Scientist: The target is the hydrogenase maturation protease of Clostridium tarantellae.

Target sequence: MEALIMIKVFGMGDFSLGDDSIGARTIEYLKDEIENLSQTVKVIIGSREEKNYFEEINKDDFIIIVDSGSFGKKIGGITNISLVQCDNLINGNYNLEKESFINVLRKDYRHIKGVLIAIEVMNIQKQAHLSIEIQKCFDKICKRVLDIIKYLVKISS

Starting minibinder: MFDFDDFDFAIAVYFFLLMRAQKNPDLTPEELEELMEEFVEKYGPGRNYKVDYKFDRDKDGDFELDLKIEEIDEQ

In silico complex, binder last:
């Protein structure tokens, strides 16, 4: 008898800040497909209005965080990095920076292991909708993110 | 899906090794290196790269894995 090691997929973002919400919207769209990959895979949508989602993370869980980012790629481009590598991102140019999910993880939950899938966005705007630029490539973003997650789940089996 | 860039392959190796170290609390650094070499041989994209890693496990079984993969210029 052995404990199941879970993979928790977090879709992060602020739904009131336009493209900042791309991670949450992508994972919300993909939720059923992601959870159907394995009984060891669960999706969590992280919005500002949700309770403390750190309660969803057990000691031995691995996490995949899908969030917006600014890495100098074309809009909708994907960057994959480890959580350890995220420690160097604090030097980046985030204009609407608040205490983010990743900052809390790296400050207070350093034992948790995982990766970030960052979706390139240009500007964060106060609006309830994704920008037209992101909407045009939303299907491509979802397909690419799902492919990455499928692969990570496959190699973890 | 097969169209790896350096980050995608490095992340795949990292995630694979994390899972194996978590599942096997007795995994030694030498065994981890063997697993890494097997993964790279099986799934490696054929680019030249250098893999640097640091693997430490404490007496409670908690571990730290840091992985850096750099593409090596061919020409």
């Amino acid at each position: 008898m052995e404990a199941l090691i879970m993979i928790k997929v977090f879709g992060m973002g602020d739904f009131s800040l336009g493209d900042d919400s791309i991670g949450a919207r992508t994972i919300e769209y993909l939720k059923d497909e992601i959870e159907n990959l394995s009984q060891t895979v669960k999706v969590i949508i992280g919005s500002r209005e949700e309770k403390n989602y750190f309660e969803e993370i057990n000691k031995d869980d691995f996490i995949i965080i899908v969030d917006s980012g600014s890495f100098g790629k074309k809009i909708g481009g994907i960057t994959n990095i480890s959580l350890v590598q995220c420690d160097n991102l604090i030097n980046g140019n985030y204009n609407l920076e608040k205490e983010s999910f990743i900052n809390v993880l790296r400050k207070d939950y350093r034992h948790i292991k995982g990766v970030l899938i960052a979706i390139e966005v240009m500007n964060i705007q106060k609006q309830a909708h994704l920008s037209i630029e992101i909407q045009k490539c939303f299907d491509k973003i979802c397909k690419r993110v799902l492919d990455i997650i499928k692969y990570l789940v496959k190699i973890s089996s | 899906m097969f169209d790896f860039d350096d980050f995608d392959f490095a992340i795949a190796v990292y995630f694979f090794l994390l899972m194996r170290a978590q599942k096997n609390p007795d995994l030694t650094p030498e065994e981890l290196e063997e697993l890494m070499e097997e993964f790279v041989e099986k799934y490696g994209p054929g680019r030249n790269y250098k893999v640097d890693y640091k693997f430490d496990r404490d007496k409670d079984g908690d571990f730290e894995l840091d992985l850096k993969i750099e593409e090596i210029d061919e020409q």

Colleague: All structures and effects on binding described here are computed predictions, not laboratory measurements.

Scientist: The first variant changes binder Phe7 to Glu and Phe16 to Arg. Phe7 grazes target Asn80, and Phe16 rests on target Ile155. What happens?

Colleague: Predicted affinity is about the same, so the starting design remains the incumbent. Glu7 forms a salt bridge with target Lys73, touches Thr79 and hydrogen-bonds to the Asn80 backbone. Arg16 bonds to the backbone of target Ile155. These polar gains may offset the lost aromatic packing.

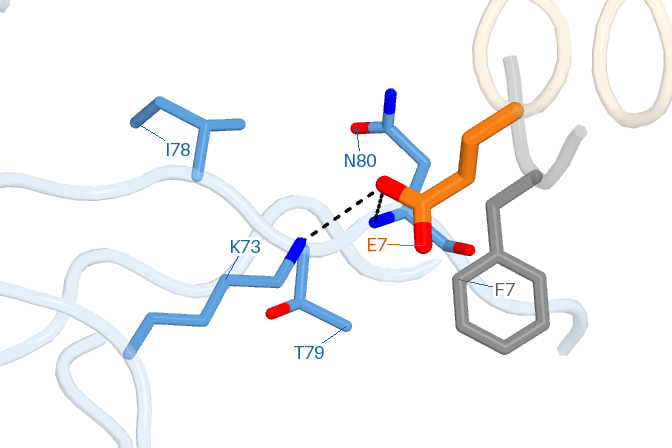
Phe7 to Glu near target Lys73, Thr79 and Asn80, with the old side chain gray, the new one orange and target residues blue. The close-ups each come from a single predicted structure, whose polar contacts are dashed; the text counts only contacts that most of the models share.

Scientist: What about binder Phe15 to Tyr? This ring on the first helix sits among target Ile7, Phe62, Ile64 and Leu152.

Colleague: Predicted affinity is lower, and no reliable bound arrangement emerges. The pocket is hydrophobic, so the added hydroxyl would probably be buried without a partner.

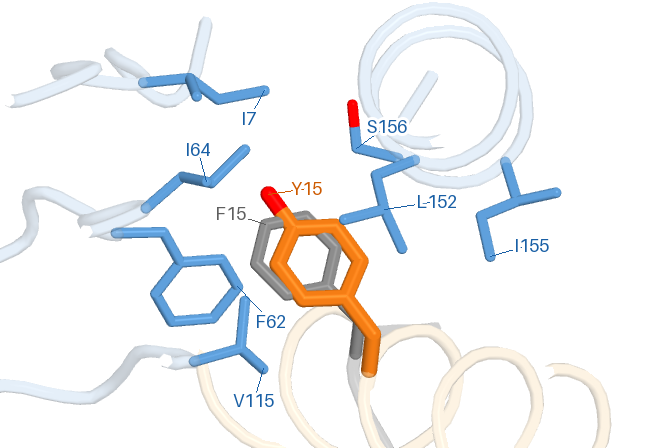
Phe15 to Tyr among target Ile7, Phe62, Ile64 and Leu152.

Scientist: And binder Phe15 to Asp with Gln22 to Asn? Phe15 occupies that pocket, while Gln22 touches target Ile5 and Phe62 and hydrogen-bonds to Asp60.

Colleague: That gives far lower predicted affinity, and the binder cannot be placed with confidence. Burying a charge in place of the ring is the likely problem, though the shorter Asn22 could contribute.

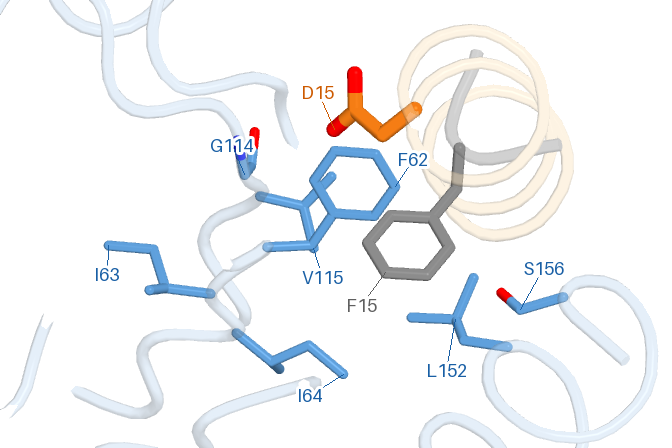
Phe15 to Asp, overlaid on the earlier pose, near target Phe62, Ile64 and Leu152.

Scientist: Suppose we change binder Phe16 to Val and Leu18 to Asp. Phe16 meets target Ile155, and Leu18 lies against target Phe62 and Lys113.

Colleague: Predicted affinity is far lower, with no dependable pose. A carboxylate beside target Phe62 may be costly, as may a smaller residue at 16, but the effects cannot be separated.

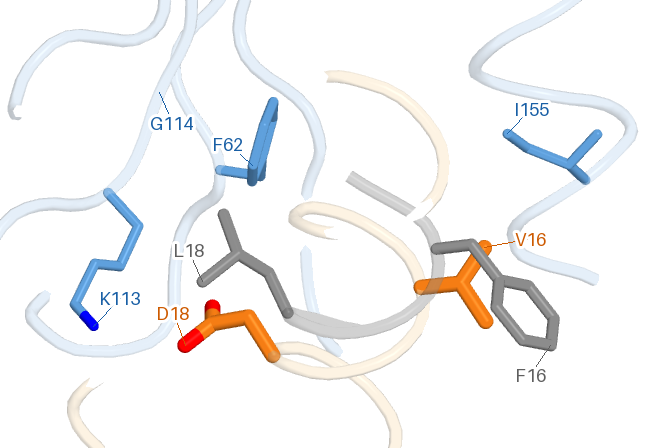
Leu18 to Asp and Phe16 to Val near target Phe62, Lys113 and Ile155.

Scientist: On the binder's second strand, Leu65 only brushes target Val84. How does Leu65 to Phe fare?

Colleague: Its predicted affinity is lower. Phe65 finds no lasting contact, and although binder Phe15 gains some packing, Gln22 loses its contacts with target Ile5 and Phe62 and its bond to Asp60. The larger ring may shift how the helix sits.

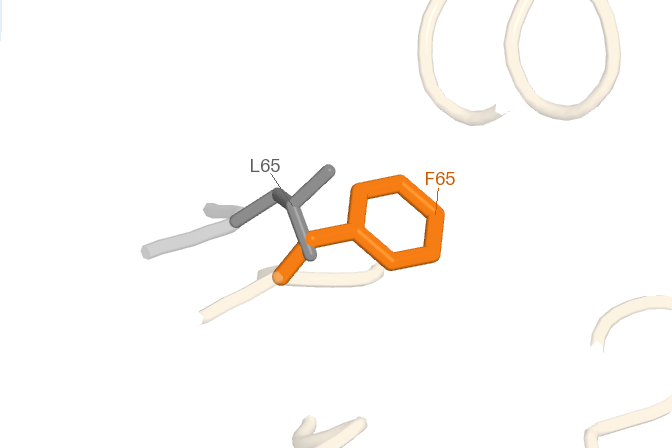
Leu65 to Phe, with no target residue close enough to draw.

Scientist: Take binder Asp62 to Ser with Leu65 to Asn. Asp62 has a salt bridge to target Lys59, and Leu65 skims target Val84.

Colleague: Predicted affinity is essentially unchanged, and the incumbent stays. Neither new residue holds on to the target. Binder Phe16 and Phe63 lose contacts, while Phe2 and Asp6 reach target Arg144, perhaps compensating. The bridge to target Lys59 appears dispensable.

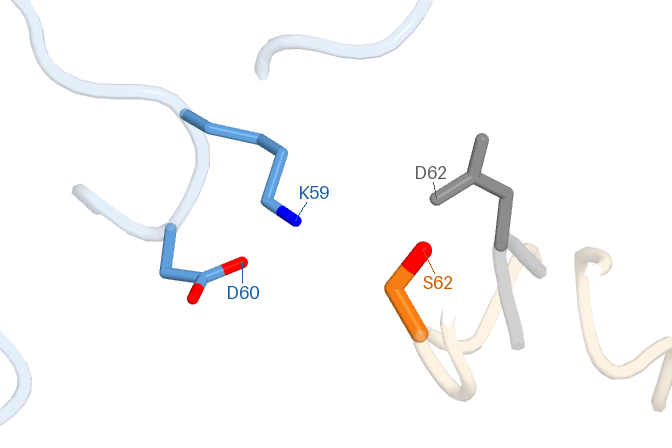
Asp62 to Ser near target Lys59 and Asp60.

Scientist: What does binder Phe7 to Asp do, replacing the ring that grazes target Asn80?

Colleague: Predicted affinity is higher, making this the incumbent. Asp7 forms a salt bridge with target Lys73, probably a better use of the position than a loosely engaged ring. Elsewhere, binder Glu64 pairs with target Arg110 and binder Asp66 meets target Val84, while binder Phe16 leaves target Ile155.

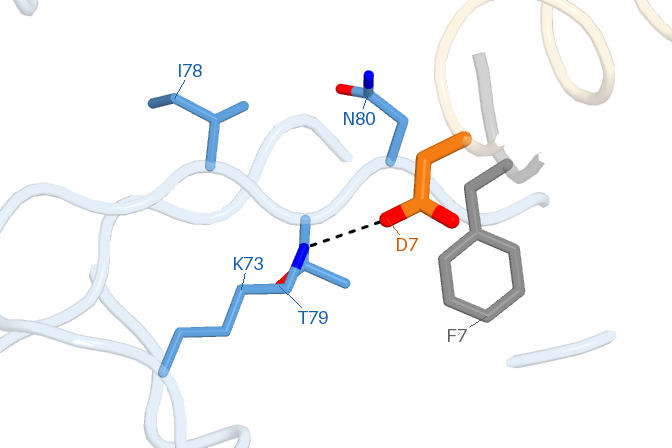
Phe7 to Asp near target Lys73 and Asn80.

Scientist: With Asp7 carried forward, consider binder Phe39 to Tyr and Leu67 to Arg. Phe39, on the second helix, contacts target Ile155, and Leu67 just reaches target Gln85.

Colleague: The pair has lower predicted affinity. Tyr39 keeps target Ile155 and adds a hydrogen bond to Tyr151, while binder Arg67 remains peripheral. Binder Met19 loses target Ile7, which may outweigh the new bond.

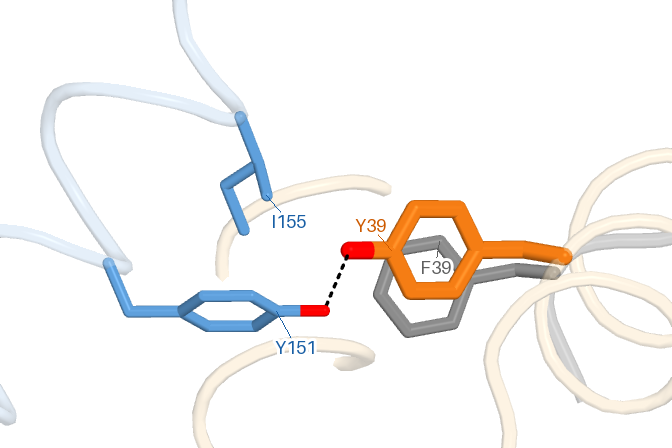
Phe39 to Tyr beside target Tyr151 and Ile155.

Scientist: How about binder Phe15 to Leu, in the pocket of target Ile7, Phe62, Ile64 and Leu152?

Colleague: Predicted affinity is far lower, and the pose is uncertain. Hydrophobicity alone seems insufficient. Taken with Tyr and Asp, this suggests the pocket needs a large, flat, wholly nonpolar side chain.

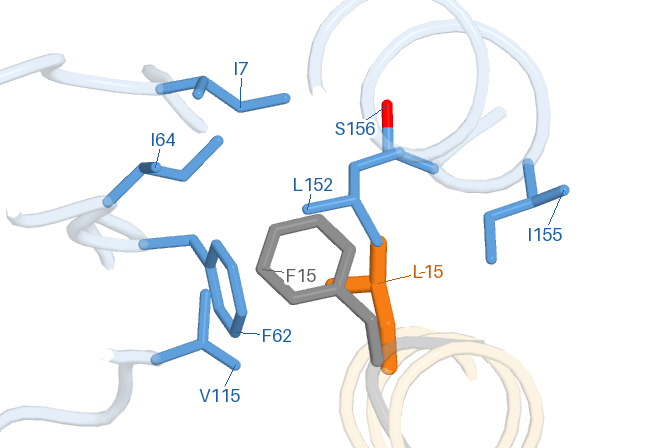
Phe15 to Leu among target Ile7, Phe62, Ile64 and Leu152.

Scientist: Next is binder Asp3 to Thr with Met19 to Leu. Asp3 brushes target Arg144, and Met19 nestles against target Ile5, Ile7, Phe62 and Ser156.

Colleague: Here predicted affinity is lower. Thr3 has no stable contact, and Leu19 keeps target Phe62 and Ser156 but misses both isoleucines. Branched leucine probably lacks methionine's reach, although neither mutation is tested alone.

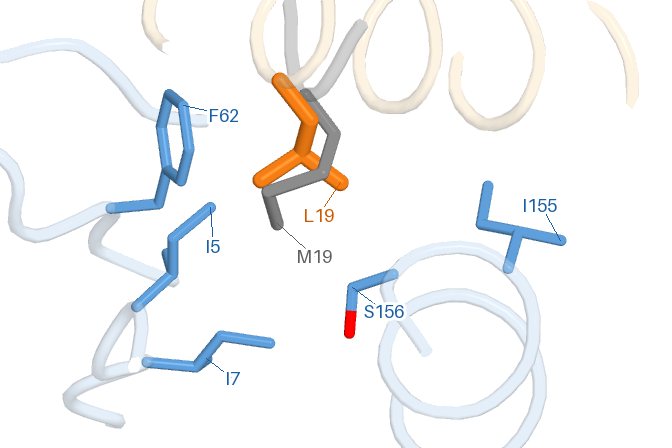
Met19 to Leu near target Ile5, Ile7, Phe62 and Ser156.

Scientist: What if binder Phe15 to Tyr comes with Leu18 to Met? Phe15 fills the hydrophobic pocket, and Leu18 touches target Phe62 and Lys113.

Colleague: Predicted affinity is far lower than the incumbent's, with no trustworthy pose. The buried hydroxyl is again suspect, and the share due to Met18 is unclear.

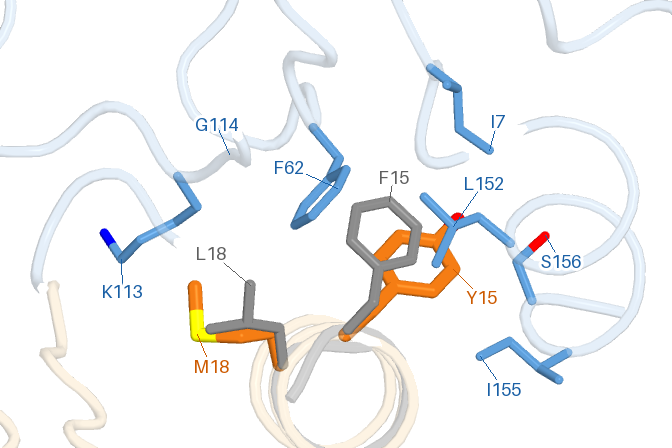
Phe15 to Tyr and Leu18 to Met near target Ile7, Phe62, Lys113 and Leu152.

Scientist: And binder Phe4 to Met with Asp62 to Leu? Phe4, in the opening loop, leans on target Tyr151, while Asp62 pairs with target Lys59.

Colleague: This variant comes out lower in predicted affinity. Met4 still touches target Tyr151, Leu62 trades the salt bridge for contact with target His111, and binder Gln22 loses target Ile5. Giving up ring-to-ring packing might matter, but the contacts do not settle the cause.

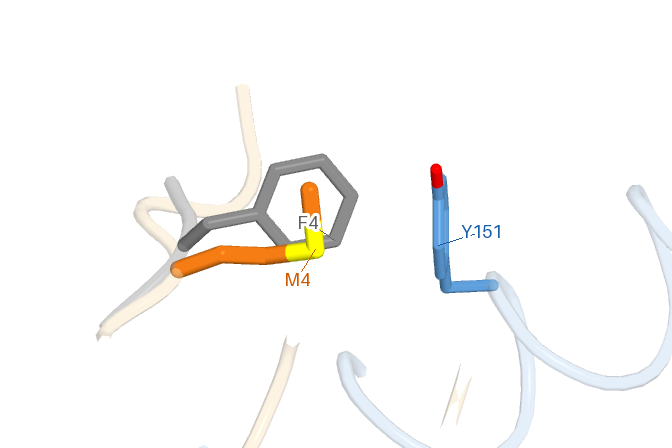
Phe4 to Met beside target Tyr151.

Scientist: Binder Ile11 lies against target Asn80, Ile81, Ser82 and Val115, and binder Leu67 skims target Gln85. What follows from Ile11 to Met with Leu67 to Phe?

Colleague: Lower predicted affinity. Met11 gains target Leu152 but gives up Ile81 and Ser82, and binder Phe67 stays marginal. Binder Phe15 and Met19 lose target Ile64 and Ile7 respectively, so the longer side chain at 11 may disturb neighboring packing.

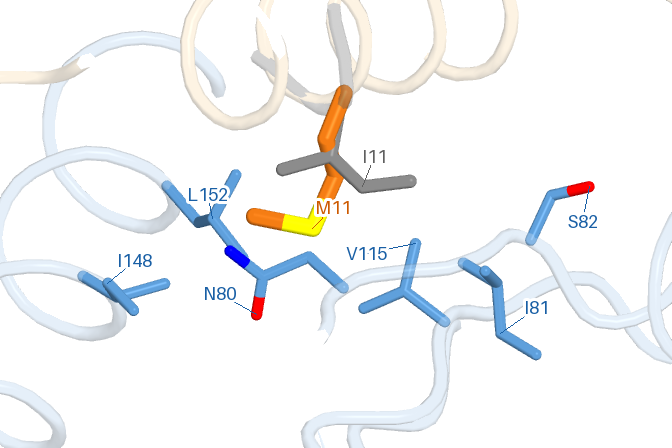
Ile11 to Met near target Asn80, Ile81, Ser82, Val115 and Leu152.

Scientist: Consider binder Tyr14 to Thr and Gln22 to Tyr. Tyr14 covers target Ser82 and Val115, while Gln22 contacts target Ile5, Asp60 and Phe62.

Colleague: Predicted affinity holds roughly level, so neither is kept. Thr14 hardly reaches target Ser82, but Tyr22 preserves glutamine's contacts, including the hydrogen bond to target Asp60. Binder Asp66 also bonds to target Gln85. Both positions may be tolerant, or a loss and a gain may cancel.

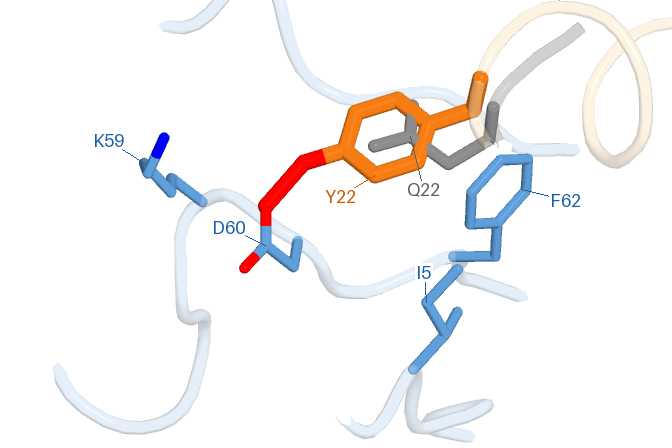
Gln22 to Tyr near target Ile5, Asp60 and Phe62.

Scientist: What about binder Asp7 to Val and Tyr43 to Phe? Asp7 pairs with target Lys73, and Tyr43, on the second helix, grazes target Tyr151.

Colleague: Predicted affinity is lower. Val7 touches target Asn80 but cannot form the bridge, and Phe43 has no persistent contact. Binder Ile11 and Met19 also shed some packing. This fits a preference for an acid at position 7, though Phe43 may contribute.

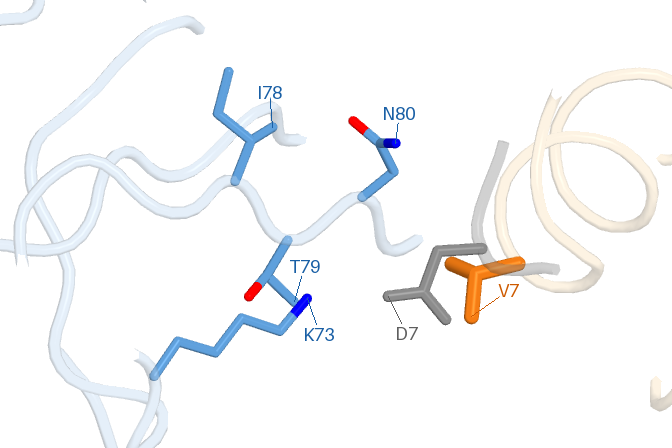
Asp7 to Val near target Lys73 and Asn80.

Scientist: Now take binder Asp8 to Glu and Lys23 to Arg. Asp8 hydrogen-bonds to target Asn80 and pairs with Arg144. Binder Lys23 touches target Ile5 and bonds to the Ser156 backbone.

Colleague: Together they give higher predicted affinity, and both join Asp7 in the incumbent. Glu8 keeps the salt bridge and rests on target Ile148, while binder Asp7 now bonds to the backbone of target Asn80. Arg23 retains lysine's contacts. Despite lost contacts with target Ser82 and Arg110, the longer side chains may fit better, but neither can be credited alone.

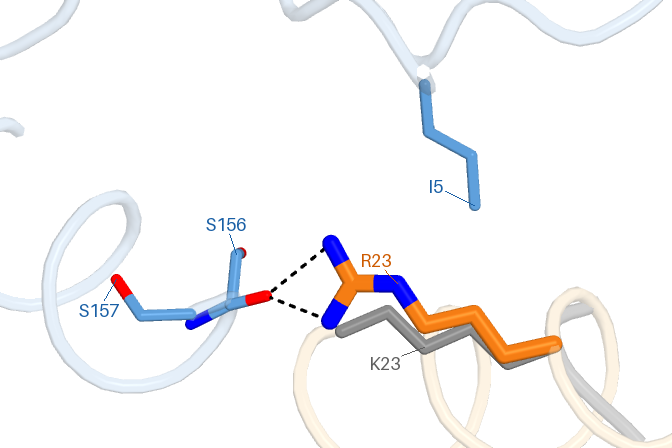
Lys23 to Arg near target Ile5, Ser156 and Ser157.

Scientist: How do binder Leu18 to Ala and Tyr43 to Glu fare? Leu18 contacts target Phe62 and Lys113, and Tyr43 lightly touches target Tyr151.

Colleague: Predicted affinity is higher, and the incumbent takes both. Ala18 still meets target Phe62, and Glu43 hydrogen-bonds to target Tyr151. Binder Arg20 gains bonds to the backbone of target Ile155 and Ser157, and binder Asp7 adds one to target Asn80. The smaller alanine may let the helix settle, the glutamate may secure the edge, or both.

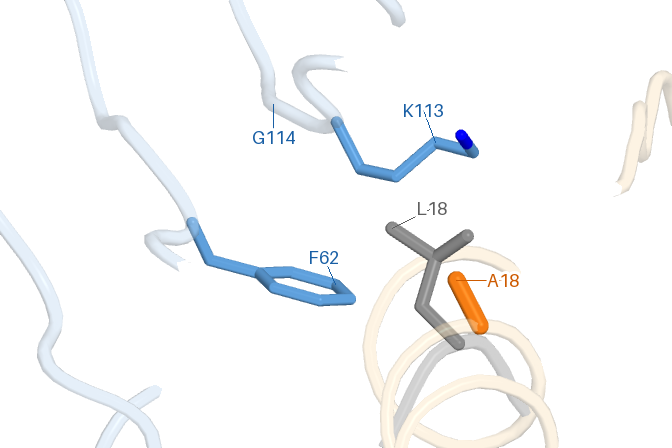
Leu18 to Ala near target Phe62 and Lys113.

Scientist: And binder Tyr53 to Met, on the first strand, where tyrosine has no regular target contact?

Colleague: There is no clear change in predicted affinity, so Tyr53 stays. Methionine does not engage the target either, which probably explains it.

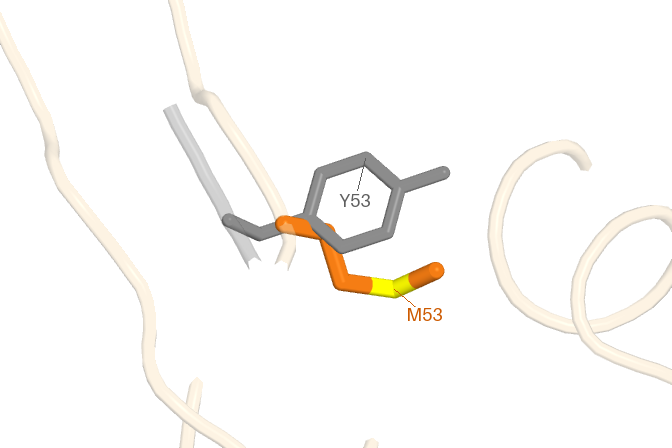
Tyr53 to Met, with no target residue near enough to show.

Scientist: Binder Ala18 sits against target Phe62. What does Ala18 to Trp do?

Colleague: Predicted affinity is far lower. Trp18 touches target Ile5, Asp61, Phe62 and Lys113, but binder Phe15, Phe16 and Met19 lose target Ile64, Ile155 and Ile7 respectively. The bulky ring probably levers the helix out of position, gaining contacts at the rim at the expense of deeper ones.

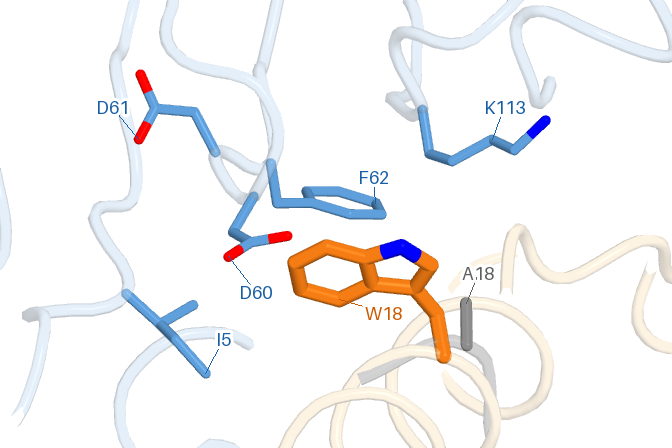
Ala18 to Trp near target Ile5, Asp61, Phe62 and Lys113.

Scientist: Which design is best overall?

Colleague: The one carrying Phe7 to Asp, Asp8 to Glu, Leu18 to Ala, Lys23 to Arg and Tyr43 to Glu. Its predicted affinity is far higher than the starting design's, and its interface is modelled with confidence.

Final sequence: MFDFDDDEFAIAVYFFLAMRAQRNPDLTPEELEELMEEFVEKEGPGRNYKVDYKFDRDKDGDFELDLKIEEIDEQ

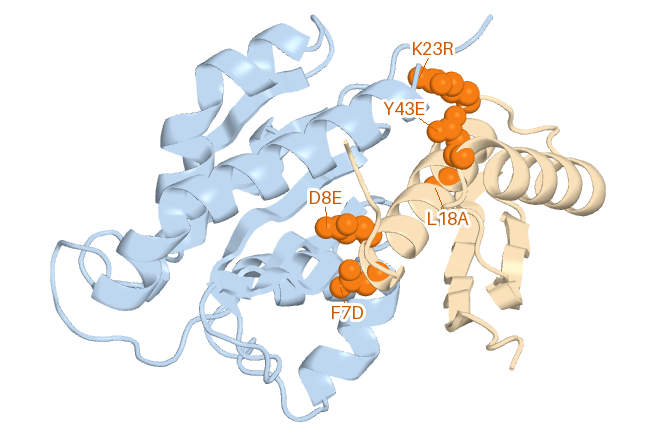
The final complex, with the target pale blue, the binder pale orange and side chains that differ from the start as orange spheres.

Scientist: So what does this target want from a binder?

Colleague: The predictions favor a helix with a closely fitted hydrophobic center. Binder Phe15 belongs among target Ile7, Phe62, Ile64 and Leu152. Paired mutations also suggest keeping branched Ile11 against target Ile81 and Val115, long, flexible Met19 against target Ile5 and Ile7, and a small residue at binder position 18.

Around that center, they favor matched polar groups. The clearest case is binder Asp7 facing target Lys73. With less certainty about each one's share, they support binder Glu8 facing target Arg144, binder Glu43 bonding to target Tyr151, and binder Arg20 and Arg23 holding the target's C-terminal backbone.

They disfavor a hydroxyl, a charge or a smaller side chain at binder position 15, tryptophan and possibly an acid at 18, and phenylalanine at 65. Extra contacts at the edge are not expected to help when they loosen the central packing.